Client: How can a nanobody grip a helical surface where hydrophobic side chains lie among charged residues and glutamines? My target is a bacterial BRCT domain protein.

Target sequence: MNLFENESENLRRRSAENVEAAAEAREKKESVEDKKAAARERVELVSREIKSTKQQIQNILANMQQVVKAVQAIRAQLQLSDDGIPAVEQDKKTVESLQKKLAGLRSELTDLRSALEQEEARELREQGFEGSEIELEAAAKTQAQALLQKLGLE

Starting nanobody: DVQLVESGGGLVHPGGSLRLSCAASGRTFSLVTMGWFRQAPGKDREFVAAILWQVGVAYYADSVQGRFTISRDNDKNSVYLQMNSLKPEDTAVYYCAAASDLDLFSNPESYDYWGRGTQVTVSS

Backbone model:
């Protein structure tokens, strides 16, 4: 095998290895982007449910306020005591239930944002981030926030 | 824009009672929730009780349910915490808090305004 044939084979082998490495990098990047897109979609859905839940509570409170005012006016007219108002007890329980739902949604939102930050930190380490661990975490948080803003979320 | 001033703390024996007061001043018309939190040394602030300002409906932490009563006086822009059957584990600095936006009333982060706190000590 002459030197020119041997060198040509080495060049073809190195080119094939570069193409394979590029394809593997592209697949990894696409998988990461898919995970980020799914997380952003879930953040949007959870955020909308939080707003809807808060609105439901506000509507119940407005109704309770009307009932409380009416009962207190009648009691004042009849010189009765200002003991509790049984008519709002079901609404009170409903607000308590919605508060528990809201707490669950807030916890899920926190977990989703933390998961995005961890993924950004992992990517920064793989790219050879030059800084302290505190600086890495701050950069990852900034990148996660920018991702949410770039796609129209936060 | 809203100021909160607590009073009524002190030293009491186990089984005793105290009544805390919190006076609100400033732009109080926007408040939707007022509440009480407490903080023992080295611990995070813990929810005690909340009252939904315009309706007067109250909610309590499990640890104080049946022993503590939150109430309001709209004319004085004040809330109160009647604490009965006090235990050594109730020892803490008690903070009054107020919020202008409805969110989790058991979460300290939901509250925009805080008082300076009043010490409650339950000890023999």
């Amino acid at each position: 095998m002459n030197l020119f044939e041997n060198e040509s084979e080495n060049l073809r082998r190195r080119s094939a290895e570069n193409v394979e490495a590029a394809a593997e990098a592209r697949e990894k990047k696409e998988s990461v982007e898919d995970k980020k897109a799914a997380a952003r979609e879930r953040v949007e859905l959870v955020s909308r449910e939080i707003k809807s839940t808060k609105q439901q509570i506000q509507n119940i409170l407005a109704n309770m306020q009307q009932v409380v005012k009416a009962v207190q006016a009648i009691r004042a007219q009849l010189q009765l005591s200002d003991d509790g108002i049984p008519a709002v007890e079901q609404d009170k329980k409903t607000v308590e239930s919605l508060q528990k739902k809201l707490a669950g949604l807030r916890s899920e939102l926190t977990d989703l944002r933390s998961a995005l930050e961890q993924e950004e930190a992992r990517e920064l380490r793989e790219q050879g981030f030059e800084g302290s661990e505190i600086e890495l975490e701050a950069a990852a948080k900034t990148q996660a926030q920018a991702l949410l803003q770039k796609l129209g979320l936060e | 824009d809203v100021q909160l001033v607590e009073s009524g703390g002190g030293l009491v024996h186990p089984g005793g009672s105290l009544r805390l007061s919190c006076a609100a001043s400033g732009r109080t018309f926007s408040l939707v929730t007022m509440g009480w939190f407490r903080q023992a040394p080295g611990k995070d602030r813990e929810f005690v009780a909340a009252i939904l300002w315009q309706v007067g409906v109250a909610y309590y932490a499990d640890s104080v349910q049946g022993r503590f009563t939150i109430s309001r006086d709209n004319d004085k822009n004040s809330v109160y915490l009647q604490m009965n059957s006090l235990k050594p584990e109730d020892t803490a600095v008690y903070y009054c808090a107020a919020a202008s936006d409805l969110d989790l009333f058991s979460n300290p982060e939901s509250y925009d305004y805080w008082g300076r706190g009043t010490q409650v000590t339950v000890s023999s």

Consultant: It has to cover the hydrophobic surface while giving nearby polar groups partners. All structures and binding outcomes here are computed predictions, not measurements. Numbering runs sequentially along each chain, not by an antibody scheme.

Initially, the binder's CDR2 loop meets target L61, M64, Q65, K92 and V95. Its CDR3 loop touches target I57 and L61, hydrogen-bonds to Q99 and forms salt bridges with K54 and R106. Each candidate is compared with the reference, the best design so far.

Client: What is the impact of Y59->L + F105->Y on binding strength?

Consultant: Predicted strength decreases. In CDR2, Y59 rests against target K92 and V95 and hydrogen-bonds to the K92 backbone, which a leucine side chain cannot do. In CDR3, F105 contacts target Q99. The candidate has no reliable pose, and neither substitution can be blamed alone.

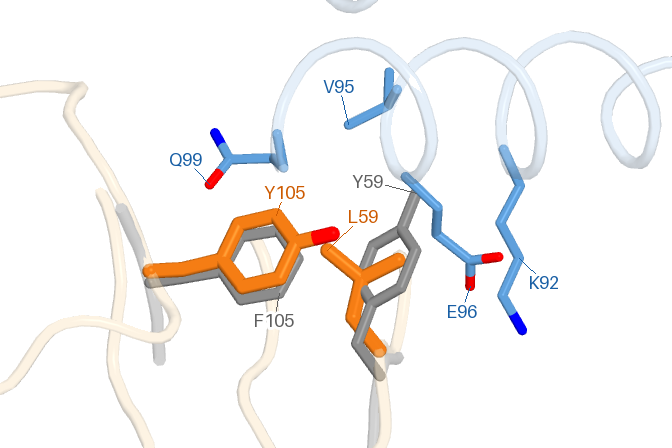
Y59->L + F105->Y near target K92, V95 and Q99, with old side chains gray, new ones orange and target residues blue. Each close-up shows one of several predicted models, with close polar atoms joined by dashes; some don't hold up in repeat predictions, and the text doesn't count them.

Client: Does Y59->R make this a better binder?

Consultant: No, it is predicted to be a much worse one. Its placement is uncertain, but exchanging an aromatic ring for a positive charge beside target K92 plausibly costs packing and adds repulsion.

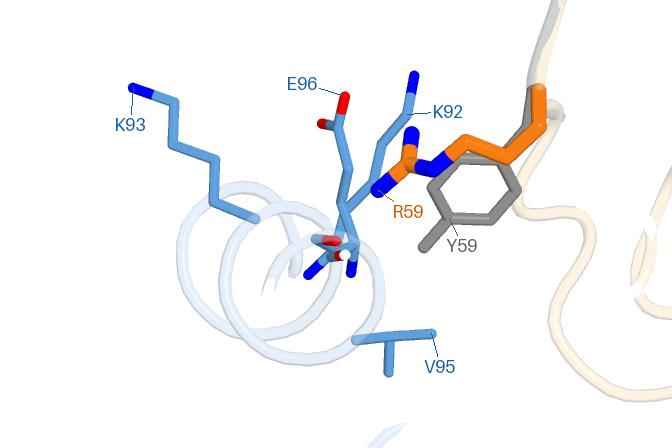
Y59->R laid onto the earlier pose, near target K92, V95 and E96.

Client: If I introduce D103->L, what happens to binding?

Consultant: Modelled binding decreases. D103 in CDR3 forms a salt bridge with target R106 and a backbone hydrogen bond with Q99. Leucine's contacts cannot be assigned, but losing the charge pair is a likely cost.

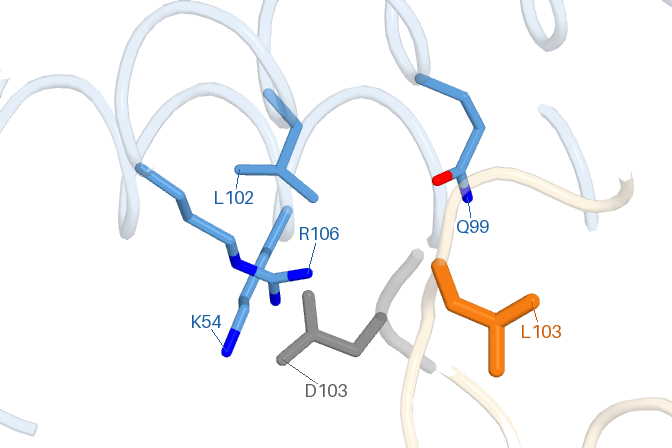
D103->L near target K54, Q99 and R106.

Client: Is binding stronger or weaker with binder L102->V + D103->K?

Consultant: Much weaker, by prediction. Binder L102 lies against target I57 and L61, which the shorter valine may struggle to reach, while lysine puts a positive charge near target R106. Both explanations are inferences, as no dependable pose emerges.

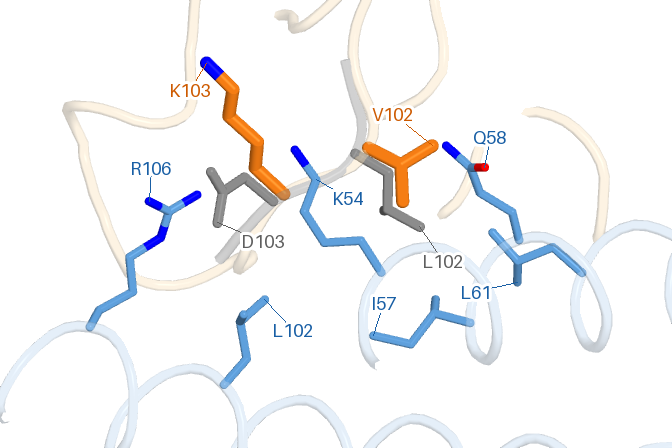
Binder L102->V + D103->K laid onto the earlier pose, near target I57, L61 and R106.

Client: Is Y59->F + D103->G enhancing, neutral or detrimental for affinity?

Consultant: Strongly detrimental, as computed. Phenylalanine lacks the hydroxyl that can bond to the target K92 backbone. Glycine removes the charge facing target R106 and may loosen the loop. The pose is unresolved and the two effects are inseparable. The starting design remains the reference.

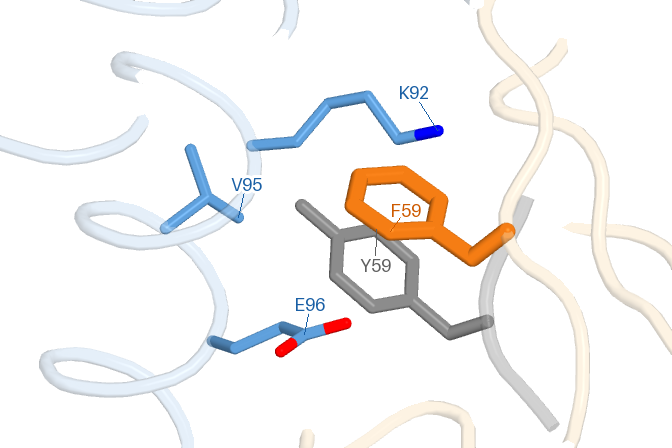
Y59->F near target K92, V95 and E96.

Client: What's the binding outcome of L104->P?

Consultant: A predicted improvement, making this the reference. In CDR3, leucine touches target Q99, L102, A103 and R106, and proline keeps Q99 and A103. Binder D101 switches its salt bridge from target K54 to R106, F105 shifts its packing from target Q99 to E96, and V55 replaces L52 against target L61. Proline's constrained backbone may help by resettling the loop.

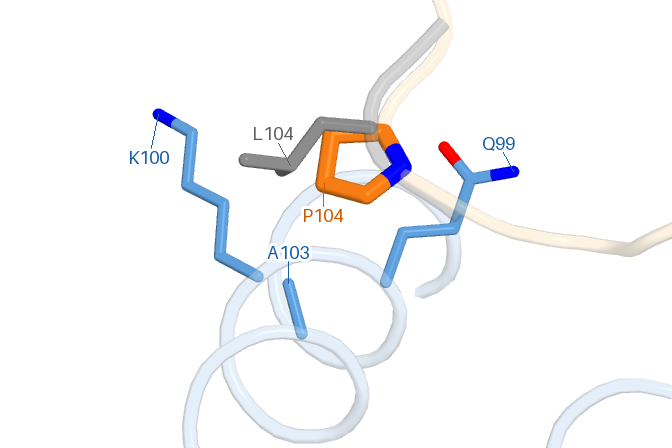
L104->P near target Q99, K100 and A103, with the old binder laid onto the new pose.

Client: How does F105->Y + N107->L affect binding strength?

Consultant: Predicted strength increases, and both substitutions carry forward. Where F105 touches target E96, Y105 lies against Q99 and makes a backbone hydrogen bond to it. Further along CDR3, L107 reaches target A103, whereas asparagine has no steady partner. These gains apparently outweigh losses that include binder D101's bridge to target R106, though neither substitution earns the credit alone.

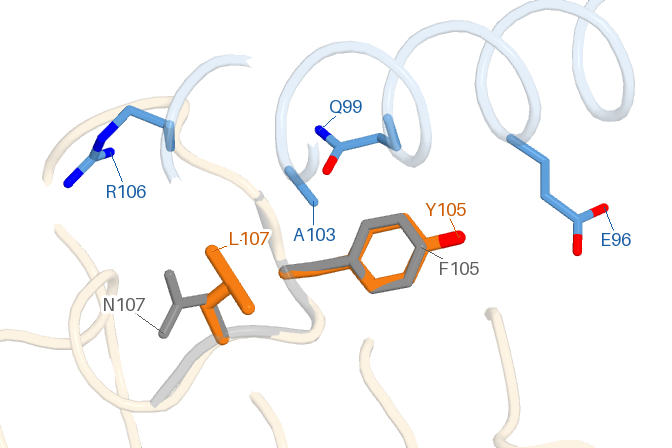
F105->Y + N107->L near target E96, Q99 and A103, with the old binder laid onto the new pose.

Client: Does S106->M make it a better binder?

Consultant: No, it is predicted to be about the same, so the reference keeps serine. Methionine reaches from CDR3 to target Q99 and K100, where serine makes no lasting contact. Restraining a flexible side chain against polar residues may cost about as much as it gains.

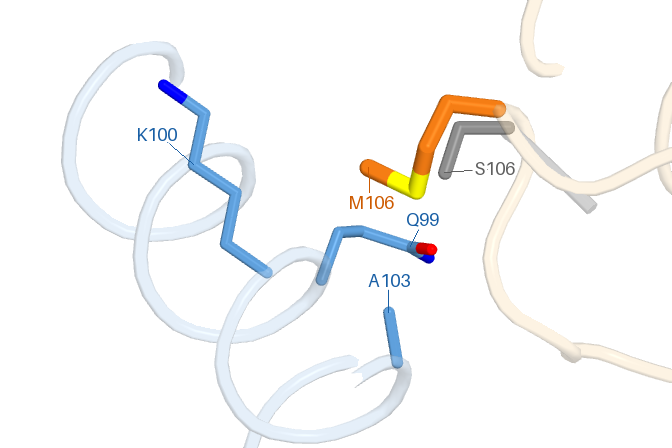
S106->M near target Q99, K100 and A103.

Client: Suppose I introduce Y105->L. What happens?

Consultant: Expected binding decreases sharply. Leucine still touches target Q99 but loses the backbone hydrogen bond, and binder L52 and Q54 lose contact with target L61. The aromatic ring may help position the binder as a whole.

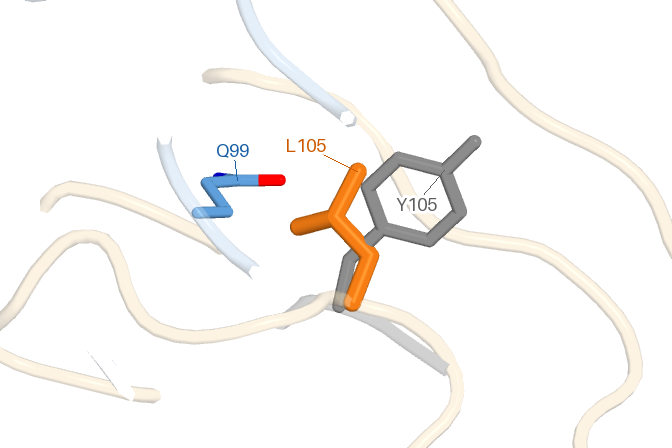
Y105->L near target Q99, with the old binder laid onto the new pose.

Client: Stronger or weaker with P104->L?

Consultant: Stronger in the prediction, and this becomes the reference. Here proline touches target L102, A103 and R106, while the restored leucine meets Q99, K100 and A103. Binder D101 regains its bridge to target R106, and binder L102 and D103 gain backbone hydrogen bonds to Q99, although CDR2 loses some packing. Since proline wins in the starting sequence, the preference here seems to depend on whether Y105 and L107 are present.

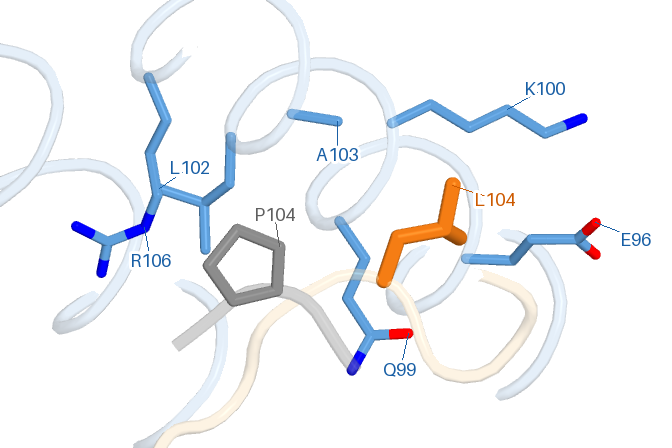
P104->L near target Q99, K100, A103 and R106.

Client: How would you classify the effect of D103->E on affinity?

Consultant: Strongly detrimental in the model. Glutamate keeps the links to target R106 and Q99 and adds a salt bridge to K54, but binder D101 loses its bridges to both K54 and R106. Binder Q54 also loses its backbone bond to target Q65. The longer acid may displace its neighbour, so conserving charge is not enough.

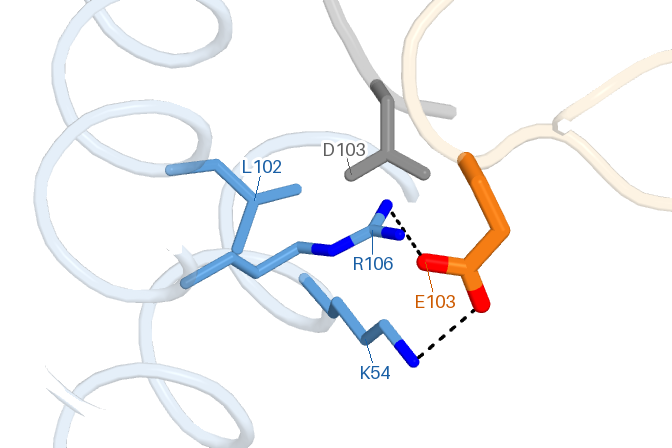
D103->E near target K54, L102 and R106.

Client: What's the outcome of binder L102->N?

Consultant: A large predicted reduction in binding. Leucine sits against target I57, Q58 and L61. Asparagine yields no trustworthy pose, but its polar amide is presumably a poor cover for this largely hydrophobic patch.

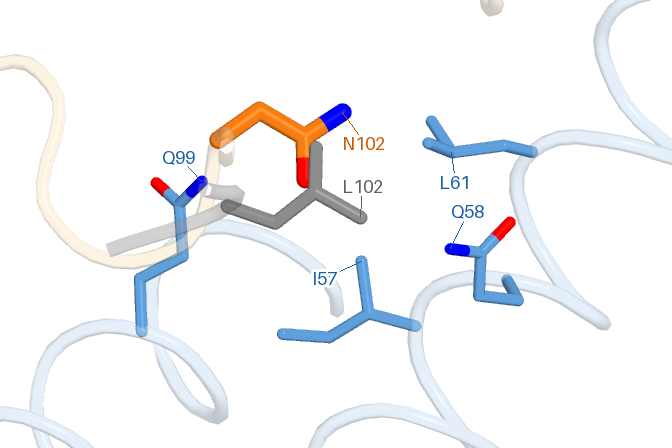
Binder L102->N laid onto the earlier pose, near target I57, Q58 and L61.

Client: What impact does L52->V have on binding strength?

Consultant: Computed strength falls steeply. L52 in CDR2 only grazes target L61 and V95, and valine does contact L61, so the local contacts don't explain it. The cost may be indirect: binder Q54 loses its backbone bond to target Q65, V55 its contact with L61, and D101 its bridge to K54.

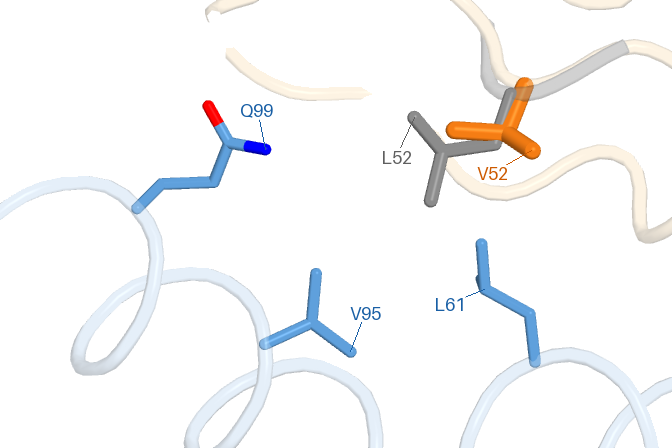
L52->V near target L61, V95 and Q99.

Client: Does V57->D + L104->Y give a better binder?

Consultant: No, a far worse one is predicted, with no settled pose. V57 in CDR2 lies against target M64 and K92, where aspartate may be costly to bury. Tyrosine may crowd leucine's place beside target Q99, K100 and A103. Either or both could be responsible.

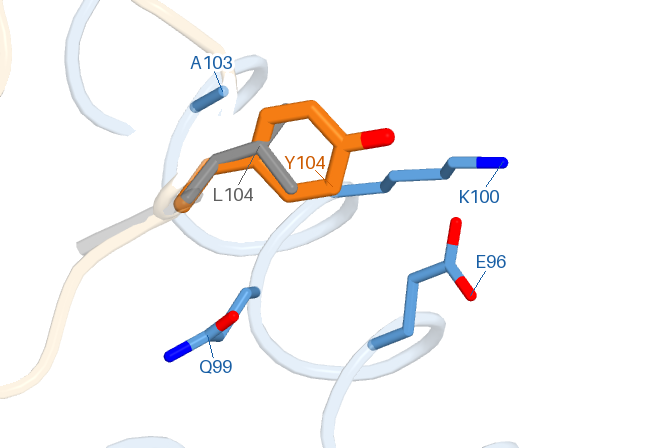
L104->Y laid onto the earlier pose, near target Q99, K100 and A103.

Client: What happens to binding if I introduce Y59->T?

Consultant: It is expected to decrease greatly. The new contacts are uncertain, but threonine is probably too short to reproduce tyrosine's packing against target K92 and its bond to that backbone, despite having a hydroxyl.

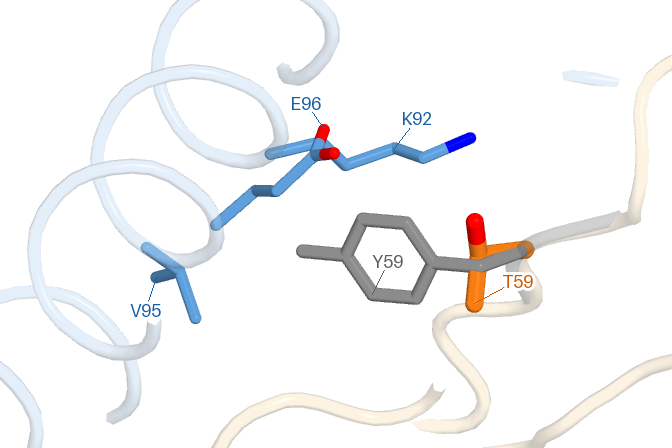
Y59->T laid onto the earlier pose, near target K92, V95 and E96.

Client: Which design is best overall?

Consultant: The one carrying F105->Y + N107->L, with leucine restored at 104. It is predicted to bind far better than the start, with moderate confidence in its interface.

Final sequence: DVQLVESGGGLVHPGGSLRLSCAASGRTFSLVTMGWFRQAPGKDREFVAAILWQVGVAYYADSVQGRFTISRDNDKNSVYLQMNSLKPEDTAVYYCAAASDLDLYSLPESYDYWGRGTQVTVSS

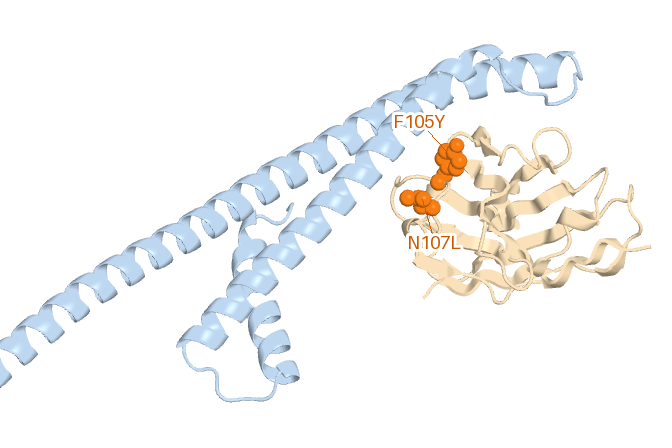
The final complex, with the target pale blue, the binder pale orange and the side chains from F105->Y + N107->L as orange spheres.

Client: So what does this target want from a binder?

Consultant: In CDR2, the predictions favor tyrosine at 59 against target K92 and leucine over valine at 52. They retain hydrophobic V55 and V57 around target M64, with backbone hydrogen bonds from binder Q54 and A58 to target Q65 and K92.

In CDR3, they favor leucine at 102 over the target's I57 and L61 patch, short acids at 101 and 103 facing target K54 and R106, and backbone bonds to Q99. Position 104 suits leucine or proline, depending on its neighbours. Position 105 suits an aromatic ring, with the final tyrosine hydrogen-bonding to target E96. L107 is supported only together with Y105, and has no steady contact in the final model.

The predictions argue against replacing Y59 with a short or positive residue, lengthening or removing the acid at 103, making binder 102 polar, or trading the ring at 105 for leucine.